Mutating an antibody Fv against a bacterial ubiquitin Mut7-C domain-containing protein

The target was a bacterial ubiquitin Mut7-C domain-containing protein, or possibly one domain of it: MAKQTRIFLYGSLRPDIAQESMREYLQQNPLPLTDLLKRLPVRAERVQLVMVNHKAVPFDYAVCPGDRVALFPREYMIFADWKNFRS

The starting binder was an antibody Fv with a heavy chain (HC) and a light chain (LC): VH: EVQLVESGGGLVKPGGSLRLSCAASGFTFSSAYMNWVRQAPGKGLEWVGRIITKSAGAPTDYAAPVKGRFTISRDDSKNTLYLQMNSLKSEDTAVYYCTTERYDYSTGEVSSYWGQGTLVTVSS VL: QSVLTQPPSVSGAPGQRVTISCTGSSSDSGGFIGYYWYQQLPGTAPKLIIYGNNKRASGVPDRFSASKSGPSASLAITGLQAEDEADYYCQSFDLGEDFTTVFGTGTKVTVL

Predicted starting complex, target first:
Amino acid sequence: MAKQTRIFLYGSLRPDIAQESMREYLQQNPLPLTDLLKRLPVRAERVQLVMVNHKAVPFDYAVCPGDRVALFPREYMIFADWKNFRS
Amino acid sequence: EVQLVESGGGLVKPGGSLRLSCAASGFTFSSAYMNWVRQAPGKGLEWVGRIITKSAGAPTDYAAPVKGRFTISRDDSKNTLYLQMNSLKSEDTAVYYCTTERYDYSTGEVSSYWGQGTLVTVSS
Amino acid sequence: QSVLTQPPSVSGAPGQRVTISCTGSSSDSGGFIGYYWYQQLPGTAPKLIIYGNNKRASGVPDRFSASKSGPSASLAITGLQAEDEADYYCQSFDLGEDFTTVFGTGTKVTVL
Repeated sequence: MAKQTRIFLYGSLRPDIAQESMREYLQQNPLPLTDLLKRLPVRAERVQLVMVNHKAVPFDYAVCPGDRVALFPREYMIFADWKNFRS
Repeated sequence: EVQLVESGGGLVKPGGSLRLSCAASGFTFSSAYMNWVRQAPGKGLEWVGRIITKSAGAPTDYAAPVKGRFTISRDDSKNTLYLQMNSLKSEDTAVYYCTTERYDYSTGEVSSYWGQGTLVTVSS
Repeated sequence: QSVLTQPPSVSGAPGQRVTISCTGSSSDSGGFIGYYWYQQLPGTAPKLIIYGNNKRASGVPDRFSASKSGPSASLAITGLQAEDEADYYCQSFDLGEDFTTVFGTGTKVTVL
């Protein structure tokens, strides 16, 4: 079933010109997180944490159609509860 | 001893502008993210925005009611946080606090530091 | 619009237990992660009492405790004492379109 997967870029991952924090992606099949990152206008090495449906996920996670994907850059590691962002 | 001291509050007319300062001491300011939080008289706490370190490009986040009107900046050479408030409304009347959290990796403890606040009154 | 709803007030006699709920509601947000609790005595800046959902800040007595279940968090004060009379706020992070901080609506604790 094809569904809109929503991808949110935070902090320094946002393109200055676009001003948009969210992108939509019509997805039919599960897609490895590593492949999803290659399709985004960000360098994968700048992404420090990925949360899918409000839970931190490992790099081998398969993103399903309709998932909510949040990408965080390195600067968010200084928050006091950073460890709680990881499952 | 961590200290945060806000200044620059006062009376301003609707549509006006005001710049708040927060002087920081007792910690490495350049390594800390900083927040502004406000509290209208007799009301609850409302987060205004944050700024992250210059090493990360000083990215900012804002609450919806102030986005586009308020700008947070920092001067690490002066250990000072700023809040530029433009297009002020009566709803912006509040005590404004600067605040930060620090994590002690050796103890695992979190500490929260708040200034005394500075009052901004927006009234015709 | 991200909202953390708390009861406006709770009360108890000295020695009793009170609880304060903090419930998130948002139609388009990413959900709330990480819960903090603050105590604000009259005329003072807020003081952190709970971080990381359930961990007490330094110097906070163990009669303060907290827990989280999904979008809901709860603060409990056992052995209620007169000095516990204050306003209490939960706080969380919202993973919406922006990464924002959200304070709860606040709860006044009255010691009878």

The site combined target strands carrying Y10, M51, R68 and F72 with neighboring loops, including the largely hydrophobic stretch from Y76 to A80. At the start, CDR-L3 lay against the strands, while the HC loops mainly met target E75 to A80. Numbering is sequential along each chain, and binder residues carry the label HC or LC. Every structure and outcome here was computed, and none was confirmed by experiment.

The first design carried HC V110Y in CDR-H3 and ranked about the same as the start, which remained the running best. The valine had rested against target A80, whereas the tyrosine found no consistent partner. Packing of LC Y36 on target D81 and LC L95 on target M51 also disappeared, without evident cost.

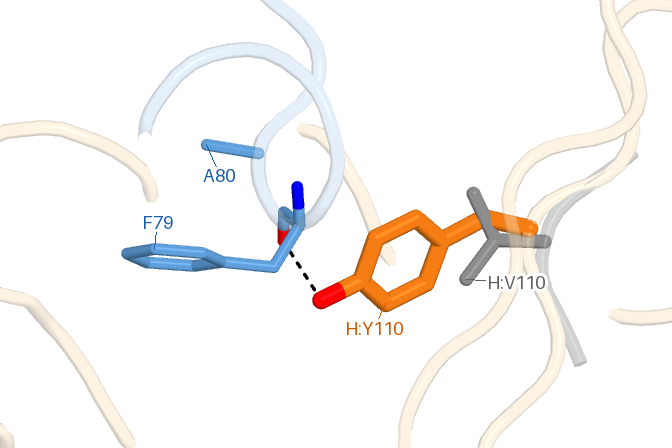
HC V110Y near target F79 and A80, with the old binder laid onto the new pose, the old side chain gray, the new one orange and target residues blue. Each close-up shows one of several predicted models, with close polar atoms joined by dashes; a bond that most other predictions lack is treated as absent in the text.

LC L95Y, in CDR-L3, ranked far better and became the running best. The leucine had touched target M51 and F72 while its backbone hydrogen-bonded to target Y10 and R68. Tyrosine kept all of this, extended the packing to target Y10, H54, R68 and A70, and added a hydrogen bond to target H54. The LC S29 backbone also gained a bond to target R68. A broad ring with a polar tip probably suited this patch, where hydrophobic surface lay beside a histidine.

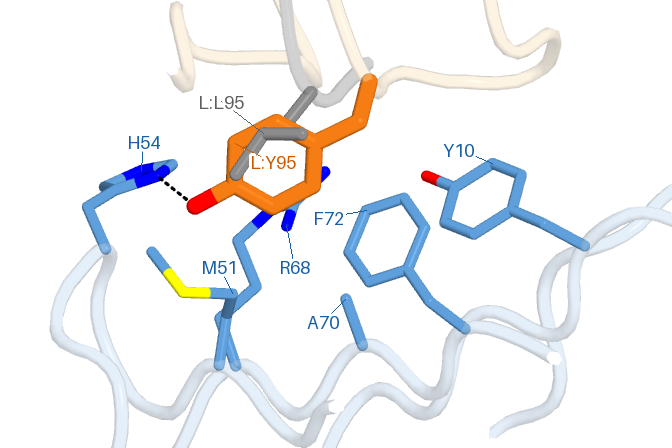
LC L95Y among target Y10, M51, H54, R68, A70 and F72.

The CDR-L3 combination LC Y95F + LC G96E + LC F99L ranked far worse and was dropped. Its pose was too uncertain to reveal new contacts. The mutations removed the hydroxyl of LC Y95, replaced a flexible glycine with a charged residue, and took away the ring that had met target Y10, F72, Y76 and F79. Any of these could have contributed.

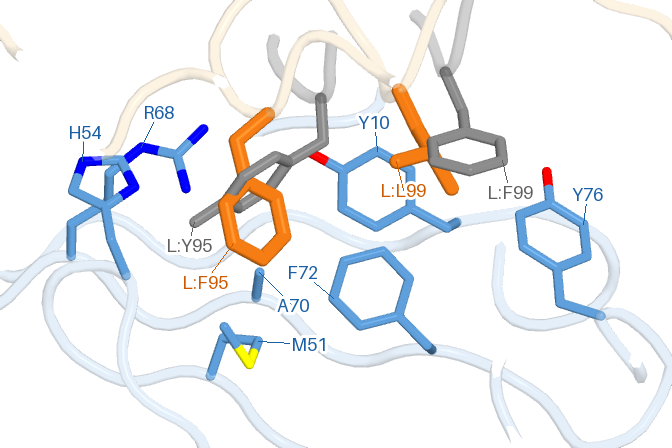
LC Y95F and LC F99L with target Y10, M51, H54, R68, F72 and Y76.

With LC G96I alone, the design ranked worse. The backbone hydrogen bond at this position switched from target Y10 to R68, and LC S29 lost its own bond to that arginine. Glycine allows backbone shapes that a branched residue resists, so isoleucine may have distorted the loop.

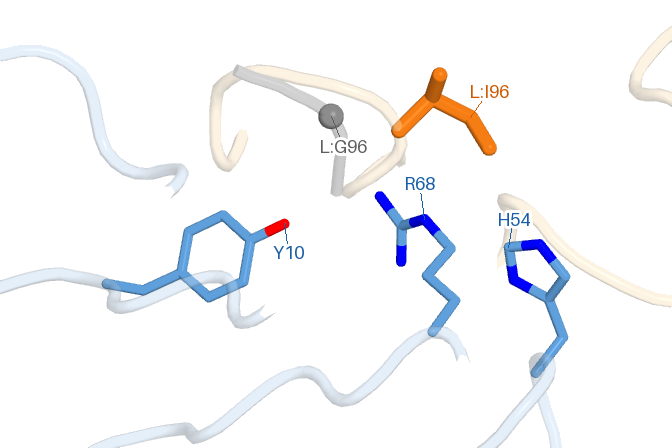
LC G96I beside target Y10, H54 and R68.

LC G34I, in CDR-L1, ranked far worse. The glycine had only grazed target F85, and the mutant could not be placed reliably. The old contact does not explain so large a drop, though there may have been no room for a bulky side chain.

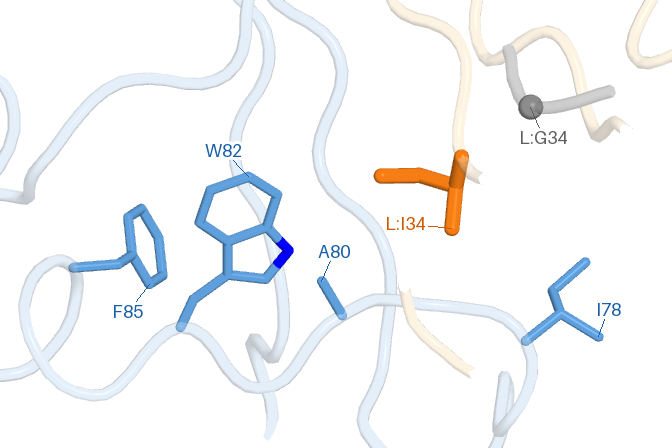
LC G34I with target I78, A80, W82 and F85.

In CDR-H3, HC E101T ranked worse than the running best. The glutamate had just brushed target I78, and the threonine made no lasting contact. The contacts leave the cause unclear, but the glutamate might have helped shape its own loop.

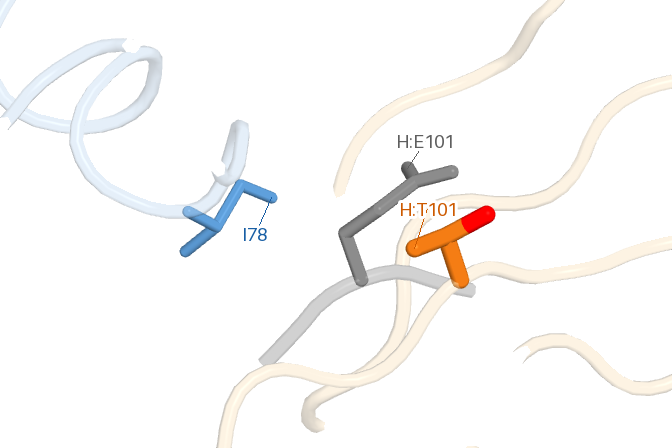
HC E101T near target I78.

The design carrying LC F99W ranked far worse. The CDR-L3 phenylalanine had nestled among the aromatic target residues Y10, F72, Y76 and F79, and no dependable pose emerged with tryptophan. The larger ring system probably did not fit, which suggests that size mattered even among aromatic side chains.

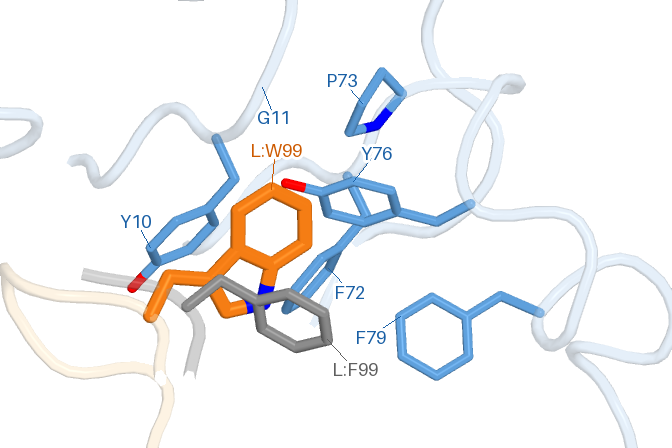
LC F99W laid onto the earlier design's pose, with target Y10, F72, Y76 and F79.

HC Y33W + HC P59L + HC V110Y ranked better, and all three joined LC L95Y in the running best. In CDR-H1, tryptophan kept the tyrosine's contact with target I78 and also reached target Y76 and M77. In CDR-H2, leucine added target I17 to the proline's contact with target G11. HC Y110 settled against target I78, where the valine by then had no stable partner. Elsewhere, LC F99 gained target I78 and HC I52 lost target E75.

Fuller coverage of hydrophobic loop residues is a plausible reason, but no single mutation can take the credit. HC V110Y had been neutral alone, although in a different background.

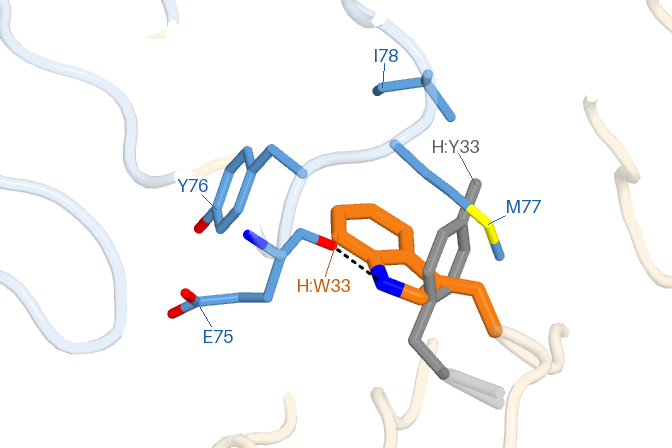
HC Y33W beside target E75, Y76, M77 and I78.

HC Y103N left the ranking about level and was not kept. The CDR-H3 tyrosine had lain against target A80 and D81, while asparagine only skimmed target M77 to A80. LC K68 gained a hydrogen bond to the backbone of target S87, and LC K55 lost its packing on target N84. The ring appeared dispensable.

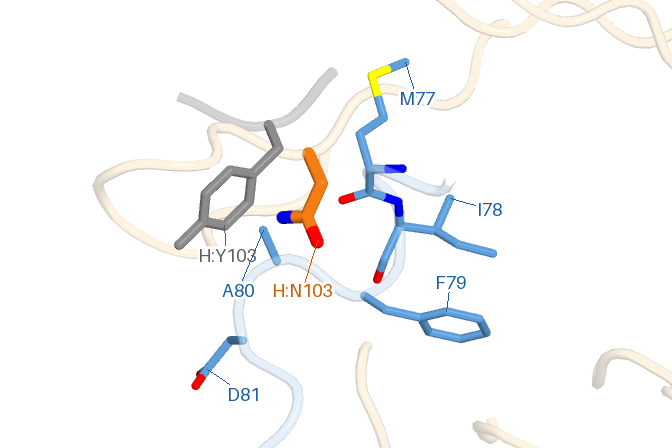
HC Y103N with target M77, I78, F79, A80 and D81.

LC K55Q, in CDR-L2, also ranked about the same, so the lysine stayed. Glutamine gave up a salt bridge to target D81 and retained only a faint touch on target N84, while HC Y105 picked up target M77. Surface salt bridges often contribute little because water competes for both charges, which may apply here.

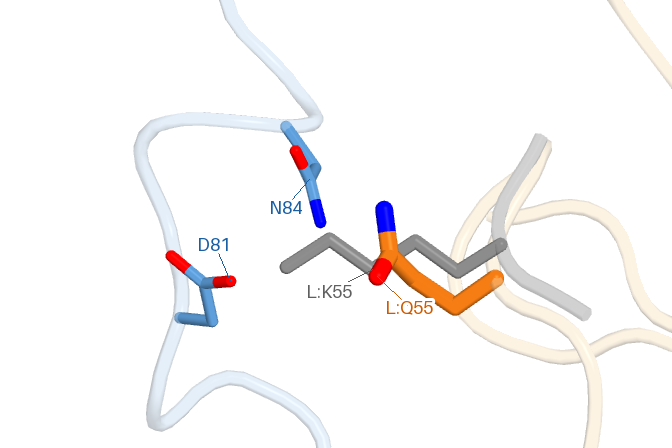
LC K55Q near target D81 and N84.

With HC I52E, in CDR-H2, the design ranked better and became the running best. The isoleucine had been left without a consistent contact, whereas glutamate packed against target Y76 and hydrogen-bonded to it. That bond may have outweighed the nearby negative charge of target E75.

The surroundings shifted too, so the cause may not have been purely local. HC R102 and HC Y103 gained target M77, and HC A56 traded target E75 for S12. HC L59 lost target G11, and the salt bridge from LC K55 to target D81 opened.

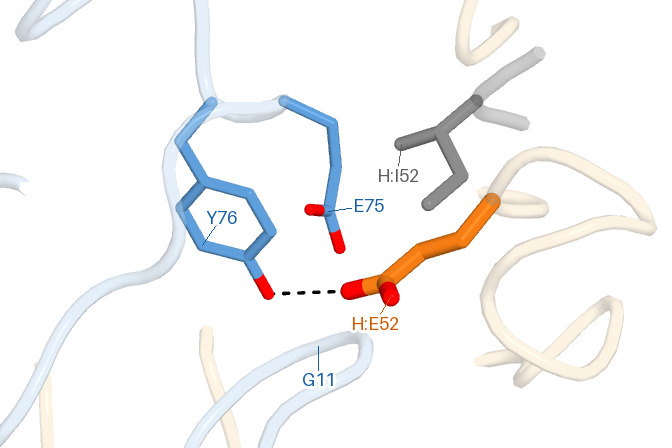
HC I52E with target G11, E75 and Y76.

HC W33M made no real difference to the ranking, and tryptophan was retained. Methionine held on to target Y76 but lost target I78. Meanwhile, LC Y36 bonded to the backbone of target I78 and LC K55 regained its salt bridge. Either these gains compensated, or a flexible hydrophobic side chain was enough here.

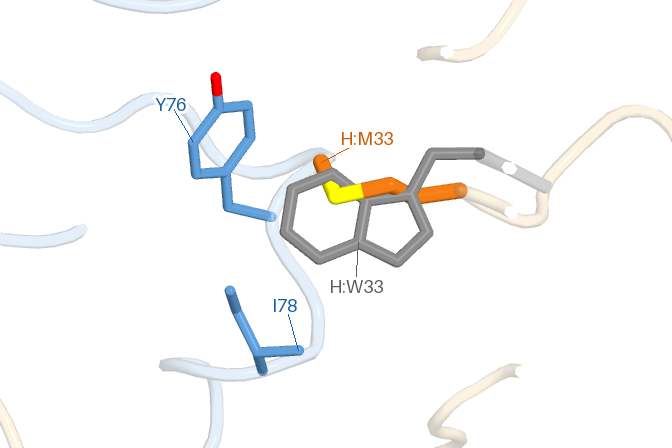
HC W33M beside target Y76 and I78.

LC E97Y, in CDR-L3, ranked on a par with the running best and was not carried forward. The glutamate had sat near the similarly charged target E20, with backbone bonds to target R14 and S21. Tyrosine removed that charge pairing and packed against target F8 and M22, but of those bonds kept only the one to S21. The LC G96 backbone also bonded to target S21, and the LC K55 salt bridge returned. Added contacts thus did not guarantee a better rank.

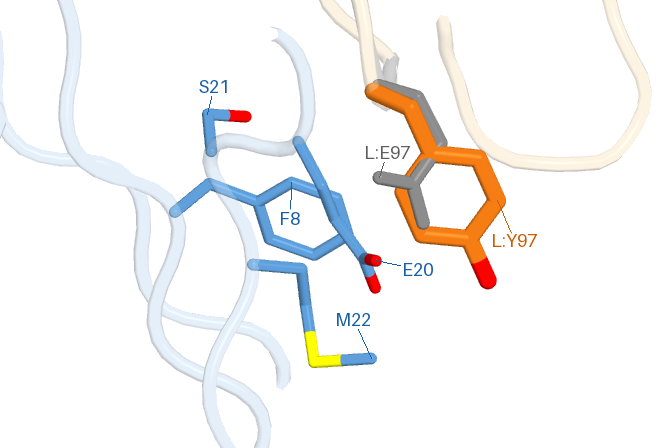
LC E97Y among target F8, E20, S21 and M22.

Together, HC W33M + LC F32L + LC E97Y ranked about the same, leaving the running best unchanged. The methionine and tyrosine repeated the contacts they had made separately, and neither residue at LC 32, in CDR-L1, engaged the target consistently. The combination revealed no hidden benefit.

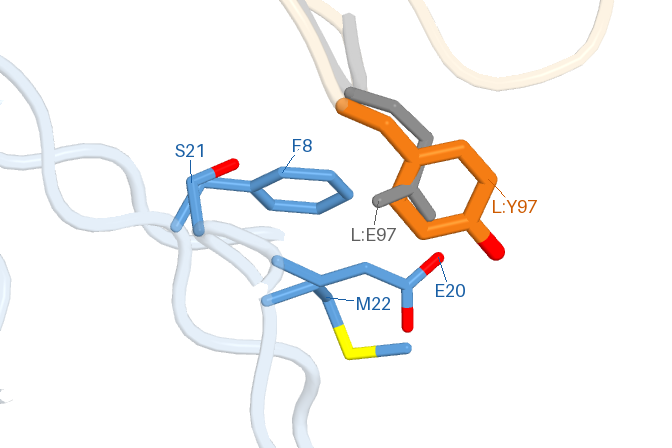
LC E97Y in the combined design, with target F8, E20, S21 and M22.

HC L59I + LC Y95M + LC G96A ranked far worse. Isoleucine kept the leucine's contacts with target R14 and I17 and added target G11, and alanine preserved the backbone bond to target Y10. Methionine still touched target M51, H54 and F72, but lost the packing on target Y10, R68 and A70 and the hydrogen bonds to target Y10 and H54. New LC bonds elsewhere, to target H54, D81 and N84, did not rescue the design. Losing the tyrosine is the likeliest cause, although it was not tested apart from the other mutations.

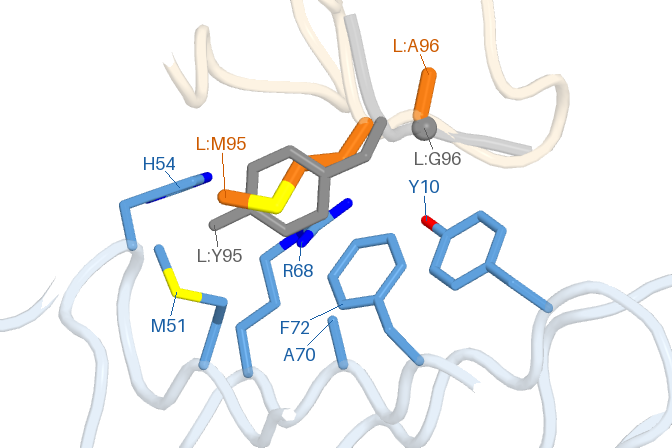
LC Y95M and LC G96A with target Y10, M51, H54, R68, A70 and F72.

The best design overall carried HC Y33W + HC I52E + HC P59L + HC V110Y + LC L95Y. It ranked far better than the start, and its interface was predicted with confidence.

Its sequence was: VH: EVQLVESGGGLVKPGGSLRLSCAASGFTFSSAWMNWVRQAPGKGLEWVGRIETKSAGALTDYAAPVKGRFTISRDDSKNTLYLQMNSLKSEDTAVYYCTTERYDYSTGEYSSYWGQGTLVTVSS VL: QSVLTQPPSVSGAPGQRVTISCTGSSSDSGGFIGYYWYQQLPGTAPKLIIYGNNKRASGVPDRFSASKSGPSASLAITGLQAEDEADYYCQSFDYGEDFTTVFGTGTKVTVL

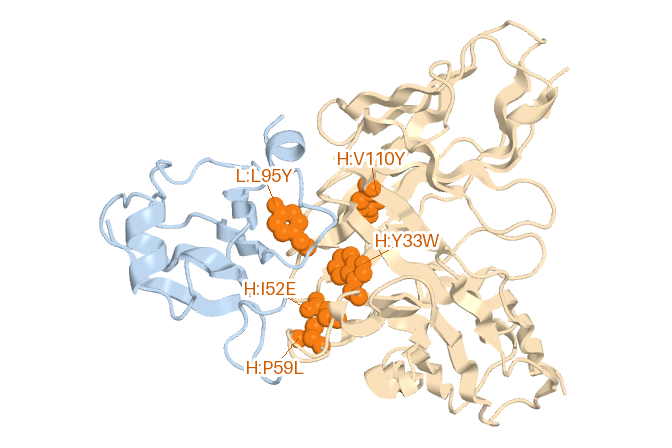
The whole final complex, with the target pale blue, the binder pale orange and the side chains that differ from the start as orange spheres.

Against this target, the predictions favored an interface built around CDR-L3. They preferred tyrosine at LC 95, covering target Y10, M51, R68, A70 and F72 and hydrogen-bonding to target H54, with glycine at LC 96 and phenylalanine at LC 99 in the target's aromatic cluster. On the HC side, they favored glutamate at HC 52 as a hydrogen-bond partner for target Y76. As a group, larger hydrophobic or aromatic side chains at HC 33, 59 and 110 were also favored, meeting target I17, Y76 and I78, and methionine served about as well as tryptophan at HC 33.

The substitutions tried at HC 103, LC 32, LC 55 and LC 97 were tolerated without predicted gain. The predictions argued against putting bulky residues in place of LC G34 or LC G96, enlarging LC F99 to tryptophan, changing HC E101 to threonine, and combinations that gave up LC Y95.